Q: What is the target?

A: A transthyretin-like family protein from Bursaphelenchus, possibly just one domain of it. The site spans several strands and their neighboring loops.

Q: The target sequence is: MLLLTATIVCLVGVVNSESQGITASGGLTCNGEPLTGANVKFIERDRFVFDPDDLVANVKTDSEGMFHITGRTEEITSIEPYLHFYYRCGSTDCQHFSIRIDDKFIETGDDQRPYDFGIREVSNITGVYMHENC

The starting design, an 87-residue minibinder, is: MSPKEAVKRLGREIEEVVEGLSEEEIIEKVYELKEKYEKEDKNLKIEFLEFDGKENILRFIVRINGKEYEVLLQFFDNGPELFIKLL

A model of the two together, with the target as the first chain:
């Protein structure tokens, strides 16, 4: 009596997370002068609704107003990378803006795709918000 | 107190009250806060409450003493942050 057991191999698609990140460099000026000590954060925005955004890396601009920031996070879907900038320029209020880094600069695996923010004068930036703390 | 300072104070009070809440609970809590604050201060109105779940931002308008401010409460893994812009 031979029992033939049919084993149904159900391959559930395994969705692997992938190490993703960015590398960015640039600088800030305040009325033509290096903007030192500005807070620069790499924020990864989660695609999933009601999931808080991730702080991946945080640096400050140096004595020449320059920054270099890099960070990696493990995500199943493509990351949505942002740089957030916190500073004071001509005000006692902390000021803030953010930018979305284009997806072509997302680094996966050993790829290197550096983003050049350039040097930007913060008095020329529109859509700036007040923030309590820098 | 100036309108800007009043909005900053209001924003800090909202941030404190919603601290530790889930994102779903925050929506309900903010509507409760709107009702409370508008009853307590006739010179203050909180309007156009919008939660952008994709962006993790609660956005609203505060009108106080003839000034109008856009207020963003953005949620990060280490807590919410408050952003204010005069319109």
């Amino acid at each position: 009596m031979l029992l033939l057991t049919a084993t149904i191999v159900c391959l559930v698609g395994v969705v692997n997370s992938e190490s993703q990140g960015i590398t960015a460099s640039g600088g800030l000026t305040c009325n033509g002068e290096p903007l030192t000590g500005a807070n620069v954060k790499f924020i990864e925005r989660d695609r999933f609704v009601f999931d808080p955004d991730d702080l991946v890396a945080n640096v400050k601009t140096d004595s020449e107003g320059m920054f270099h920031i890099t960070g990696r996070t493990e995500e199943i879907t493509s990351i949505e990378p942002y740089l957030h900038f916190y500073y004071r320029c001509g005000s006692t209020d902390c000021q803030h803006f953010s930018i979305r880094i284009d997806d072509k600069f997302i680094e996966t695996g050993d790829d290197q795709r550096p983003y050049d923010f350039g040097i930007r004068e913060v008095s020329n930036i529109t859509g700036v918000y007040m923030h309590e703390n820098c | 107190m100036s309108p800007k300072e009043a909005v900053k104070r209001l924003g800090r009070e909202i941030e404190e009250v919603v601290e530790g809440l889930s994102e779903e609970e925050i929506i309900e809590k903010v509507y409760e806060l709107k009702e409370k604050y508008e009853k307590e201060d006739k010179n203050l109105k909180i309007e156009f409450l919008e939660f952008d779940g994709k962006e993790n931002i609660l956005r609203f308008i505060v009108r106080i003493n003839g000034k109008e401010y856009e207020v963003l409460l953005q949620f990060f893994d280490n807590g919410p942050e408050l952003f204010i812009k005069l319109l």

How do they meet?

A: The binder's third and fourth strands pair with the target backbone at D53 and M130, and its first helix lies near target D93 and E132. All structures and outcomes here are computed, not measured. Each variant mutates the template, the best binder so far, and is compared with it.

Q: If we swap in K54R, does the binder hold on any differently?

A: Not really; predicted binding is unchanged, and the template stays. Lysine in this loop only grazes target R45 and D46, and arginine is just as marginal beside R45 and R47.

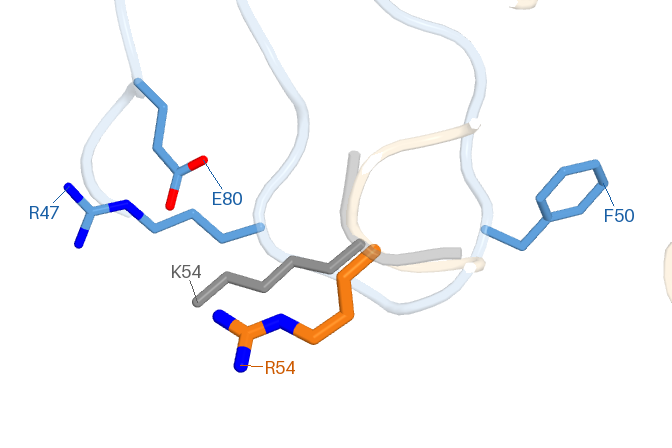
K54R near target R47, F50 and E80, with the old side chain gray, the new one orange and target residues blue. Here and below, any dashes link polar atoms that lie close in one sampled model; the text counts only contacts that most of the models share.

Q: Is Q74H likely to harm binding?

A: No, it is likely beneficial, and becomes the template. Both side chains hydrogen-bond from the third strand to target D53; the stiffer histidine may hold that bond better. Binder F75 gains contact with target F50, while binder E81 loses its salt bridge to target K41.

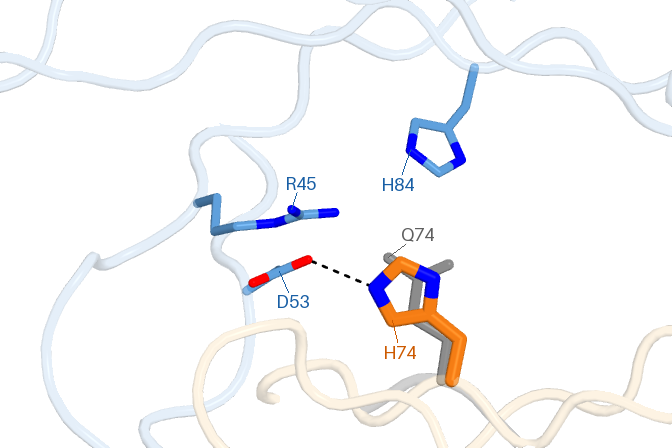
Q74H with target R45, D53 and H84.

Q: Does G53S improve binding?

A: No, it is predicted to be neither better nor worse, and is not kept. Serine preserves this loop's backbone hydrogen bond to target F50 and adds some packing there, to no evident benefit.

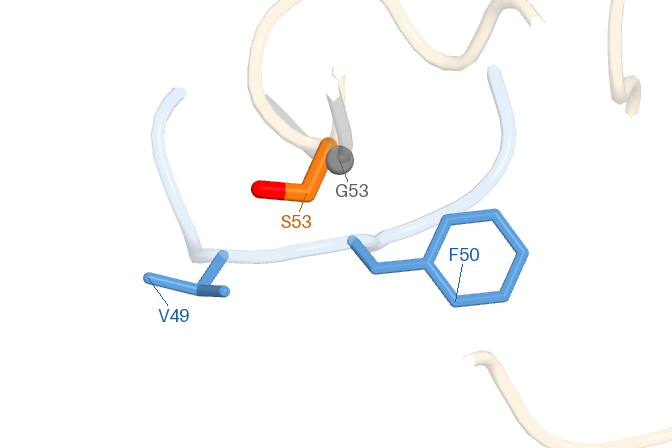
G53S with target V49 and F50.

Q: With E23D/I26L, does the hold change?

A: Yes, predicted binding falls sharply, with no reliable pose. In the template's second helix, I26 rests against target F50 and E23 skims V49 and F50. Reshaping that contact may hurt, but neither mutation is tested alone.

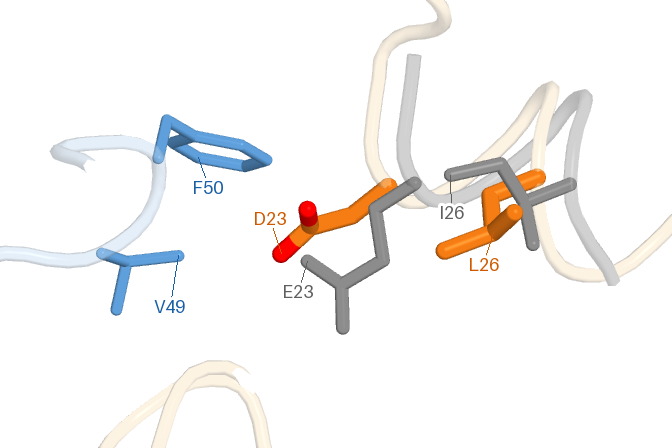
E23D/I26L with target V49 and F50.

Q: Is E23P/K85I likely to be harmful?

A: Yes, it likely is. Proline now touches target F50, and isoleucine, like lysine, meets target Y129 from the fourth strand. But the pose shifts: binder I26 leaves target F50, and binder E70 loses its hydrogen bond to target Y129. Either mutation could be responsible.

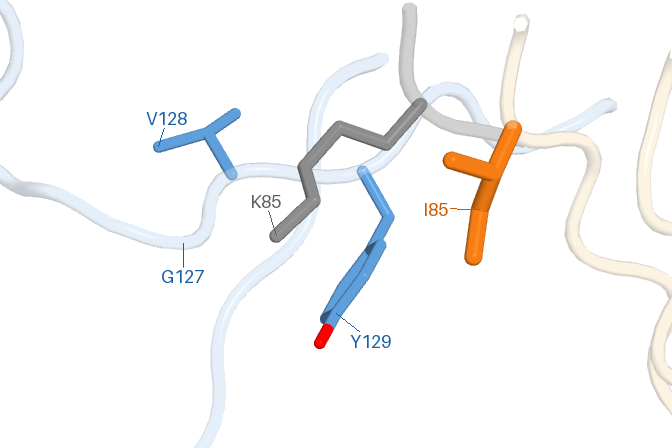
K85I with target G127, V128 and Y129.

Q: Is E81K an improvement?

A: No, a large predicted regression, leaving no trustworthy pose. The fourth-strand glutamate hydrogen-bonds to target Y86 and lies against H131. Lysine probably forfeits that bond, and brings positive charge near target K41.

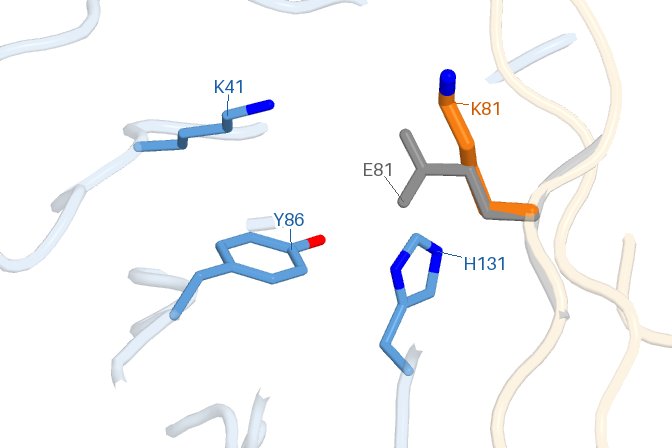
E81K with target K41, Y86 and H131.

Q: Does E15K/E55K change the binder's grip?

A: Yes, it is predicted to hold better, and becomes the template. In the first helix, E15 has no steady contact, whereas K15 forms a salt bridge with target E132. Loop residue K55 still lies against target R45 but gives up glutamate's salt bridge. The new charge pair may explain the gain, though the mutations come together.

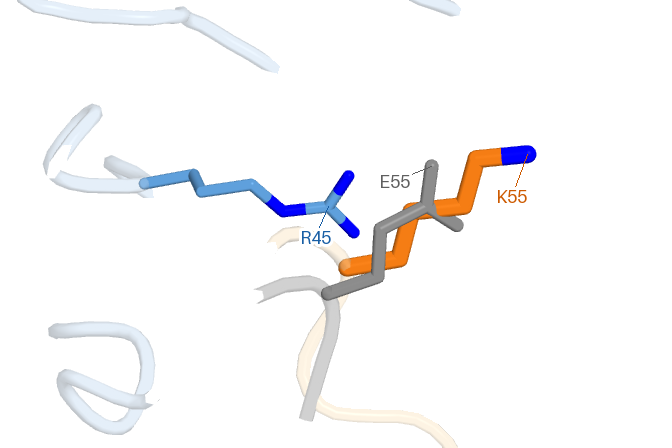
E55K with target R45.

Q: Is K54R likely to harm this template?

A: No, it is likely neutral, and is left out. Lysine brushes target R45 and R47; arginine adds only a glancing touch on D46.

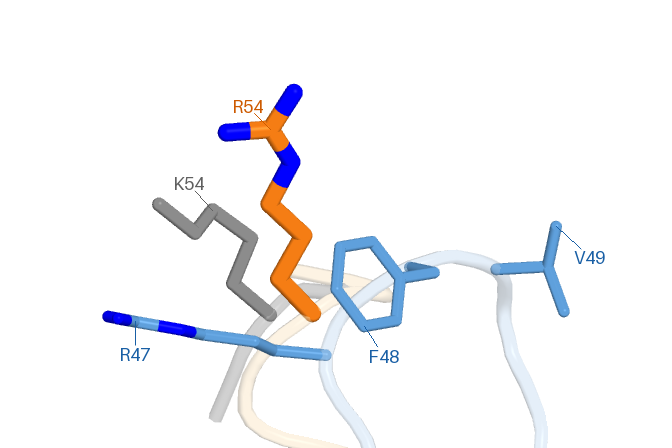
K54R with target R47, F48 and V49.

Q: Does F76H represent an improvement?

A: No, predicted binding is far worse, and no dependable pose emerges. The third-strand phenylalanine sits against target I43 and D53. A smaller, more polar ring probably covers the greasy isoleucine poorly.

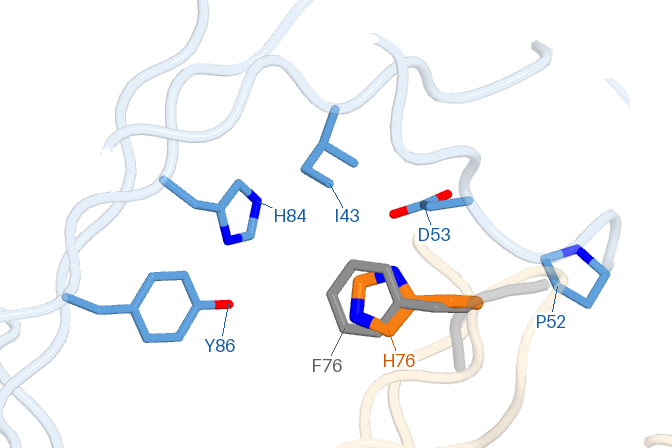
F76H laid onto the template's pose, with target I43, P52, D53, H84 and Y86.

Q: If we swap in L82I, is the hold different?

A: Not really, as modelled, so leucine stays. Isoleucine loosens the fourth strand's contacts with target H131 and E132, and binder K15 loses its salt bridge. New contacts from binder F76 to target H84 and binder E81 to target H131 may compensate.

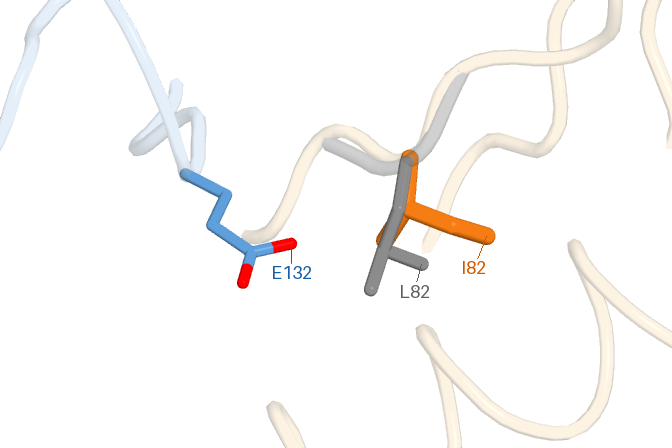
L82I with target E132.

Q: Is G53A/K55D likely to hurt?

A: No, it is likely neutral, and the template stands. Alanine fits against target F50 more closely than glycine, and aspartate forms salt bridges with target R45 and R47 that lysine cannot. These loop contacts bring no net gain, perhaps because water competes for exposed charges.

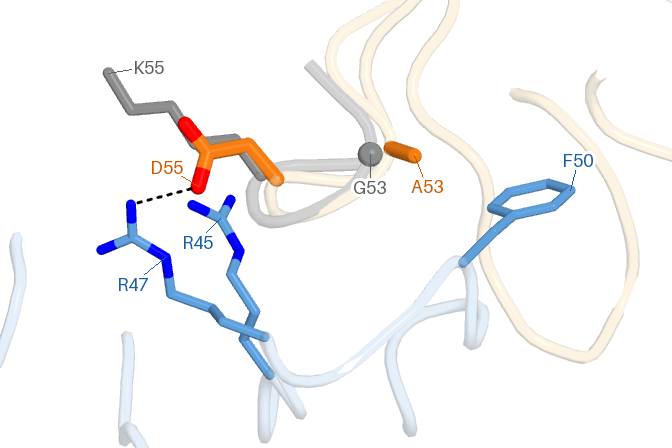
G53A/K55D with target R45, R47 and F50.

Q: Does N56L improve binding?

A: No, it is a predicted regression. From the second strand, asparagine hydrogen-bonds to target D53 and the backbone of D51. Leucine can only lean on target F50, D51 and P52, and binder F75 also loses its backbone bond to target D53. This spot seems to need a polar side chain.

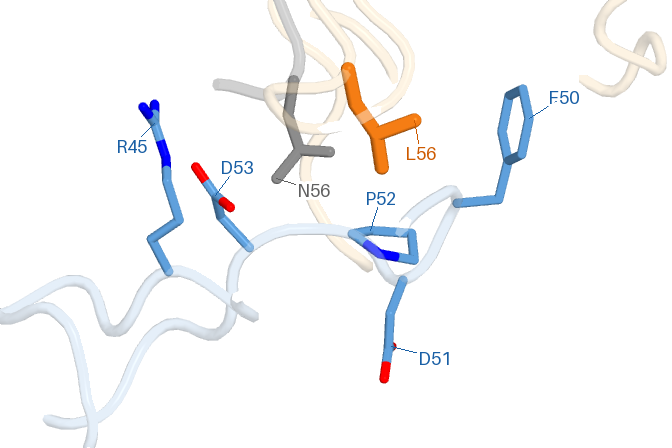
N56L with target R45, F50, D51, P52 and D53.

Q: With F51L/F76Y/D77E/F83W, does the binder hold differently?

A: Yes, its predicted hold is far weaker, with no credible pose. In the template, F51 meets target F50, F76 covers target I43, D77 pairs with target D53's backbone, and F83 nestles among target Y86, H96, Y129 and H131. The larger rings may crowd the interface, but blame cannot be assigned.

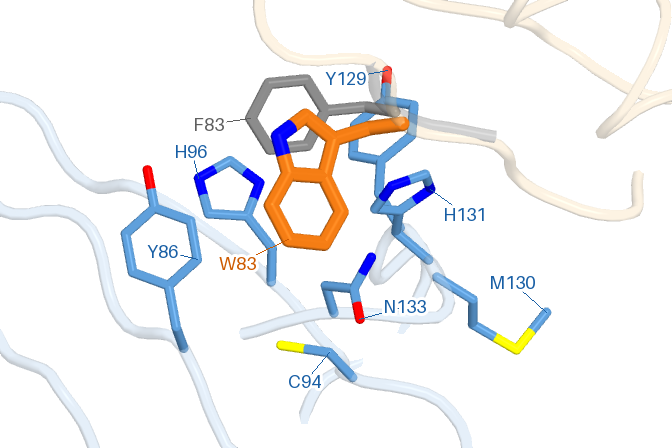
F83W with target Y86, C94, H96, Y129, M130, H131 and N133.

Q: Is L72W likely to be harmful?

A: Yes, likely very harmful. The third-strand leucine touches target Y129; tryptophan reaches H96 as well. The contacts do not explain the drop, though the ring may be too bulky.

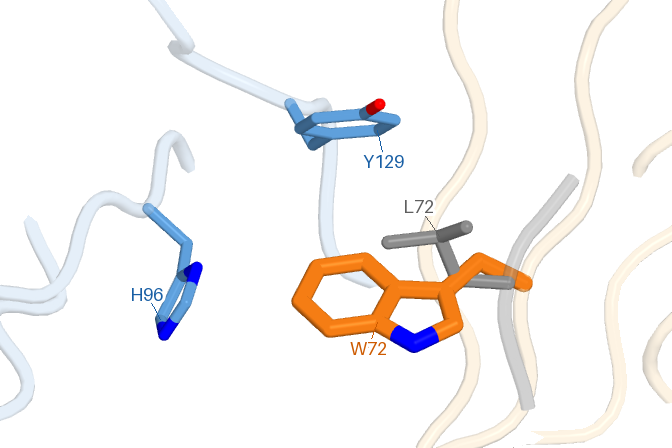
L72W with target H96 and Y129.

Q: Is I26M/F51I an improvement?

A: No, a large predicted regression. Methionine keeps the second helix against target F50, but isoleucine on the first strand hardly reaches it. Losing the contact between aromatic rings is a plausible cause, though not an isolated one.

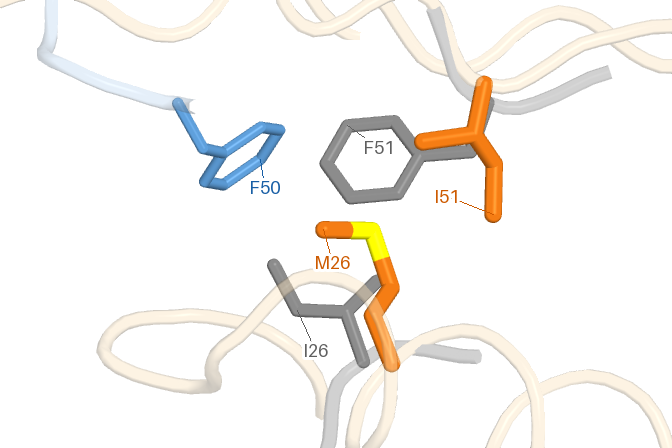
I26M/F51I with target F50.

Q: Does I27L/L49I/F60L/N78T alter the hold?

A: Yes, the modelled hold improves, making this the template. Positions 27, 49 and 60 have no steady target contact before or after, while loop residue T78 newly grazes target L55. Binder F76 gains target H84, binder D77 bonds to target L55's backbone, and binder E81 regains target K41. Internal repacking may help, but no single mutation earns the credit.

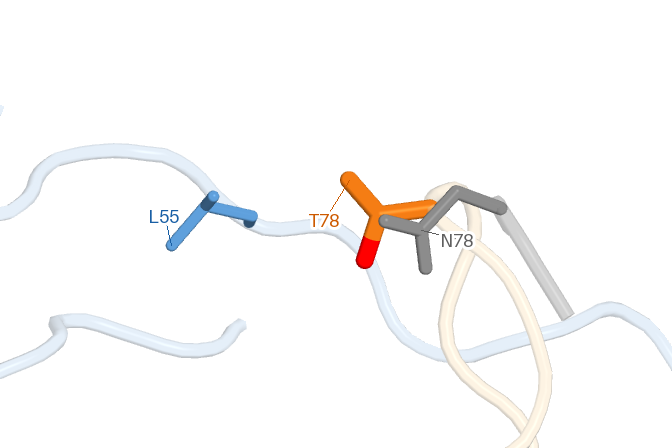
N78T with target L55.

Q: Is L73I likely to harm binding?

A: No, it is likely beneficial, and is carried forward. Neither side chain steadily contacts the target, but binder G53 gains a backbone bond to target F50. Isoleucine suits strands and may steady the third one.

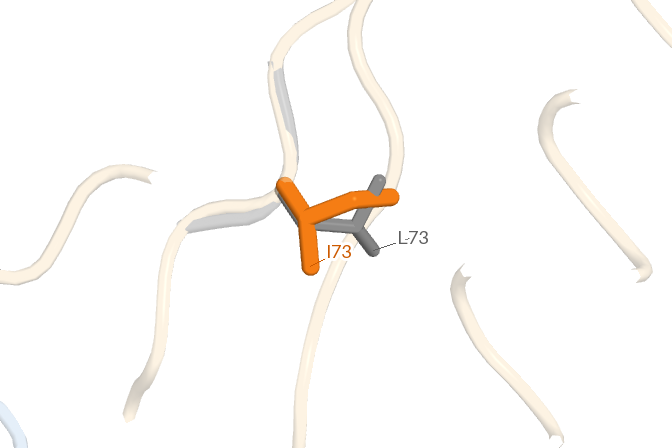
L73I, with no target residue close enough to draw.

Q: Does H74Y represent an improvement?

A: No, a predicted regression. Tyrosine lies against target H84 but loses the hydrogen bond to target D53. Glutamine and histidine both make that bond, suggesting it matters more than the added packing.

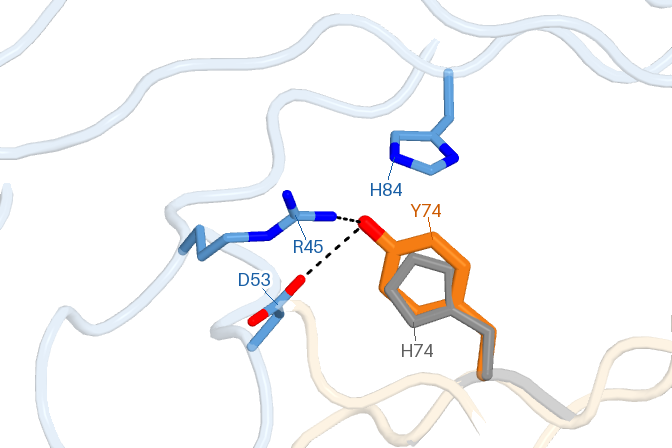
H74Y with target R45, D53 and H84.

Q: If we swap in E81Y, does the hold change?

A: Yes, it is predicted to weaken greatly. Tyrosine keeps glutamate's contact with target H131 but loses the hydrogen bond to Y86, and binder D77 and T78 slip off target L55. Together with the lysine result, this suggests the position needs an acidic hydrogen-bond acceptor.

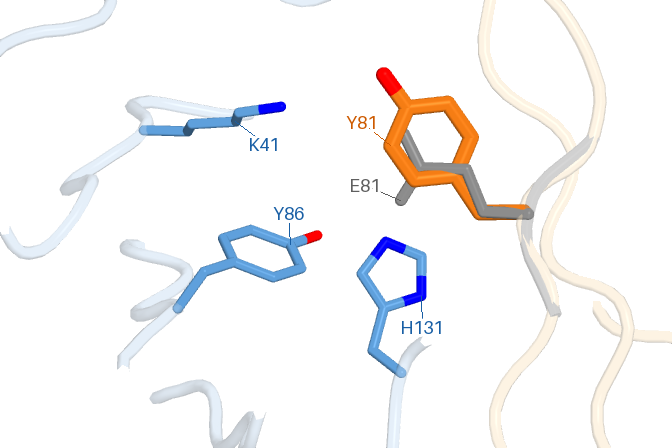
E81Y with target K41, Y86 and H131.

Q: Which design is best overall?

A: The one carrying E15K/I27L/L49I/E55K/F60L/L73I/Q74H/N78T. It is predicted to bind far better than the start, with a confidently modelled interface.

Its sequence is: MSPKEAVKRLGREIKEVVEGLSEEEILEKVYELKEKYEKEDKNLKIEFIEFDGKKNILRLIVRINGKEYEVLIHFFDTGPELFIKLL

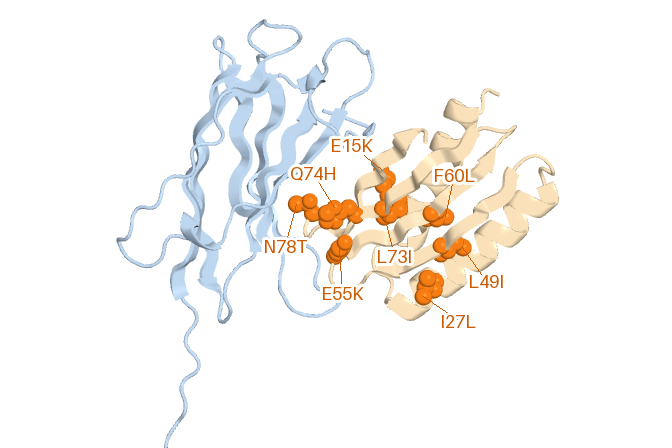
The final complex, with the target pale blue, the binder pale orange and side chains that differ from the start as orange spheres.

Q: What does this target want from a binder?

A: The predictions favor backbone pairing at target D53 and M130, supported by well-fitted side chains. Target D53 suits hydrogen-bond donors, binder N56 and H74, while target Y86 suits acidic binder E81. Nonpolar contacts come from binder F76 on target I43, binder L72 and F83 around target Y129, and, on evidence from combined mutations, binder I26 and F51 on target F50. Binder lysines 4, 8 and 15 complement target D93 and E132, and residues away from the interface can matter too.

The predictions disfavor losing the hydrogen bonds at binder positions 56, 74 and 81, putting histidine at 76, or enlarging 72 to tryptophan. Extra contacts from the loop at binder positions 53 to 55 show no clear predicted benefit.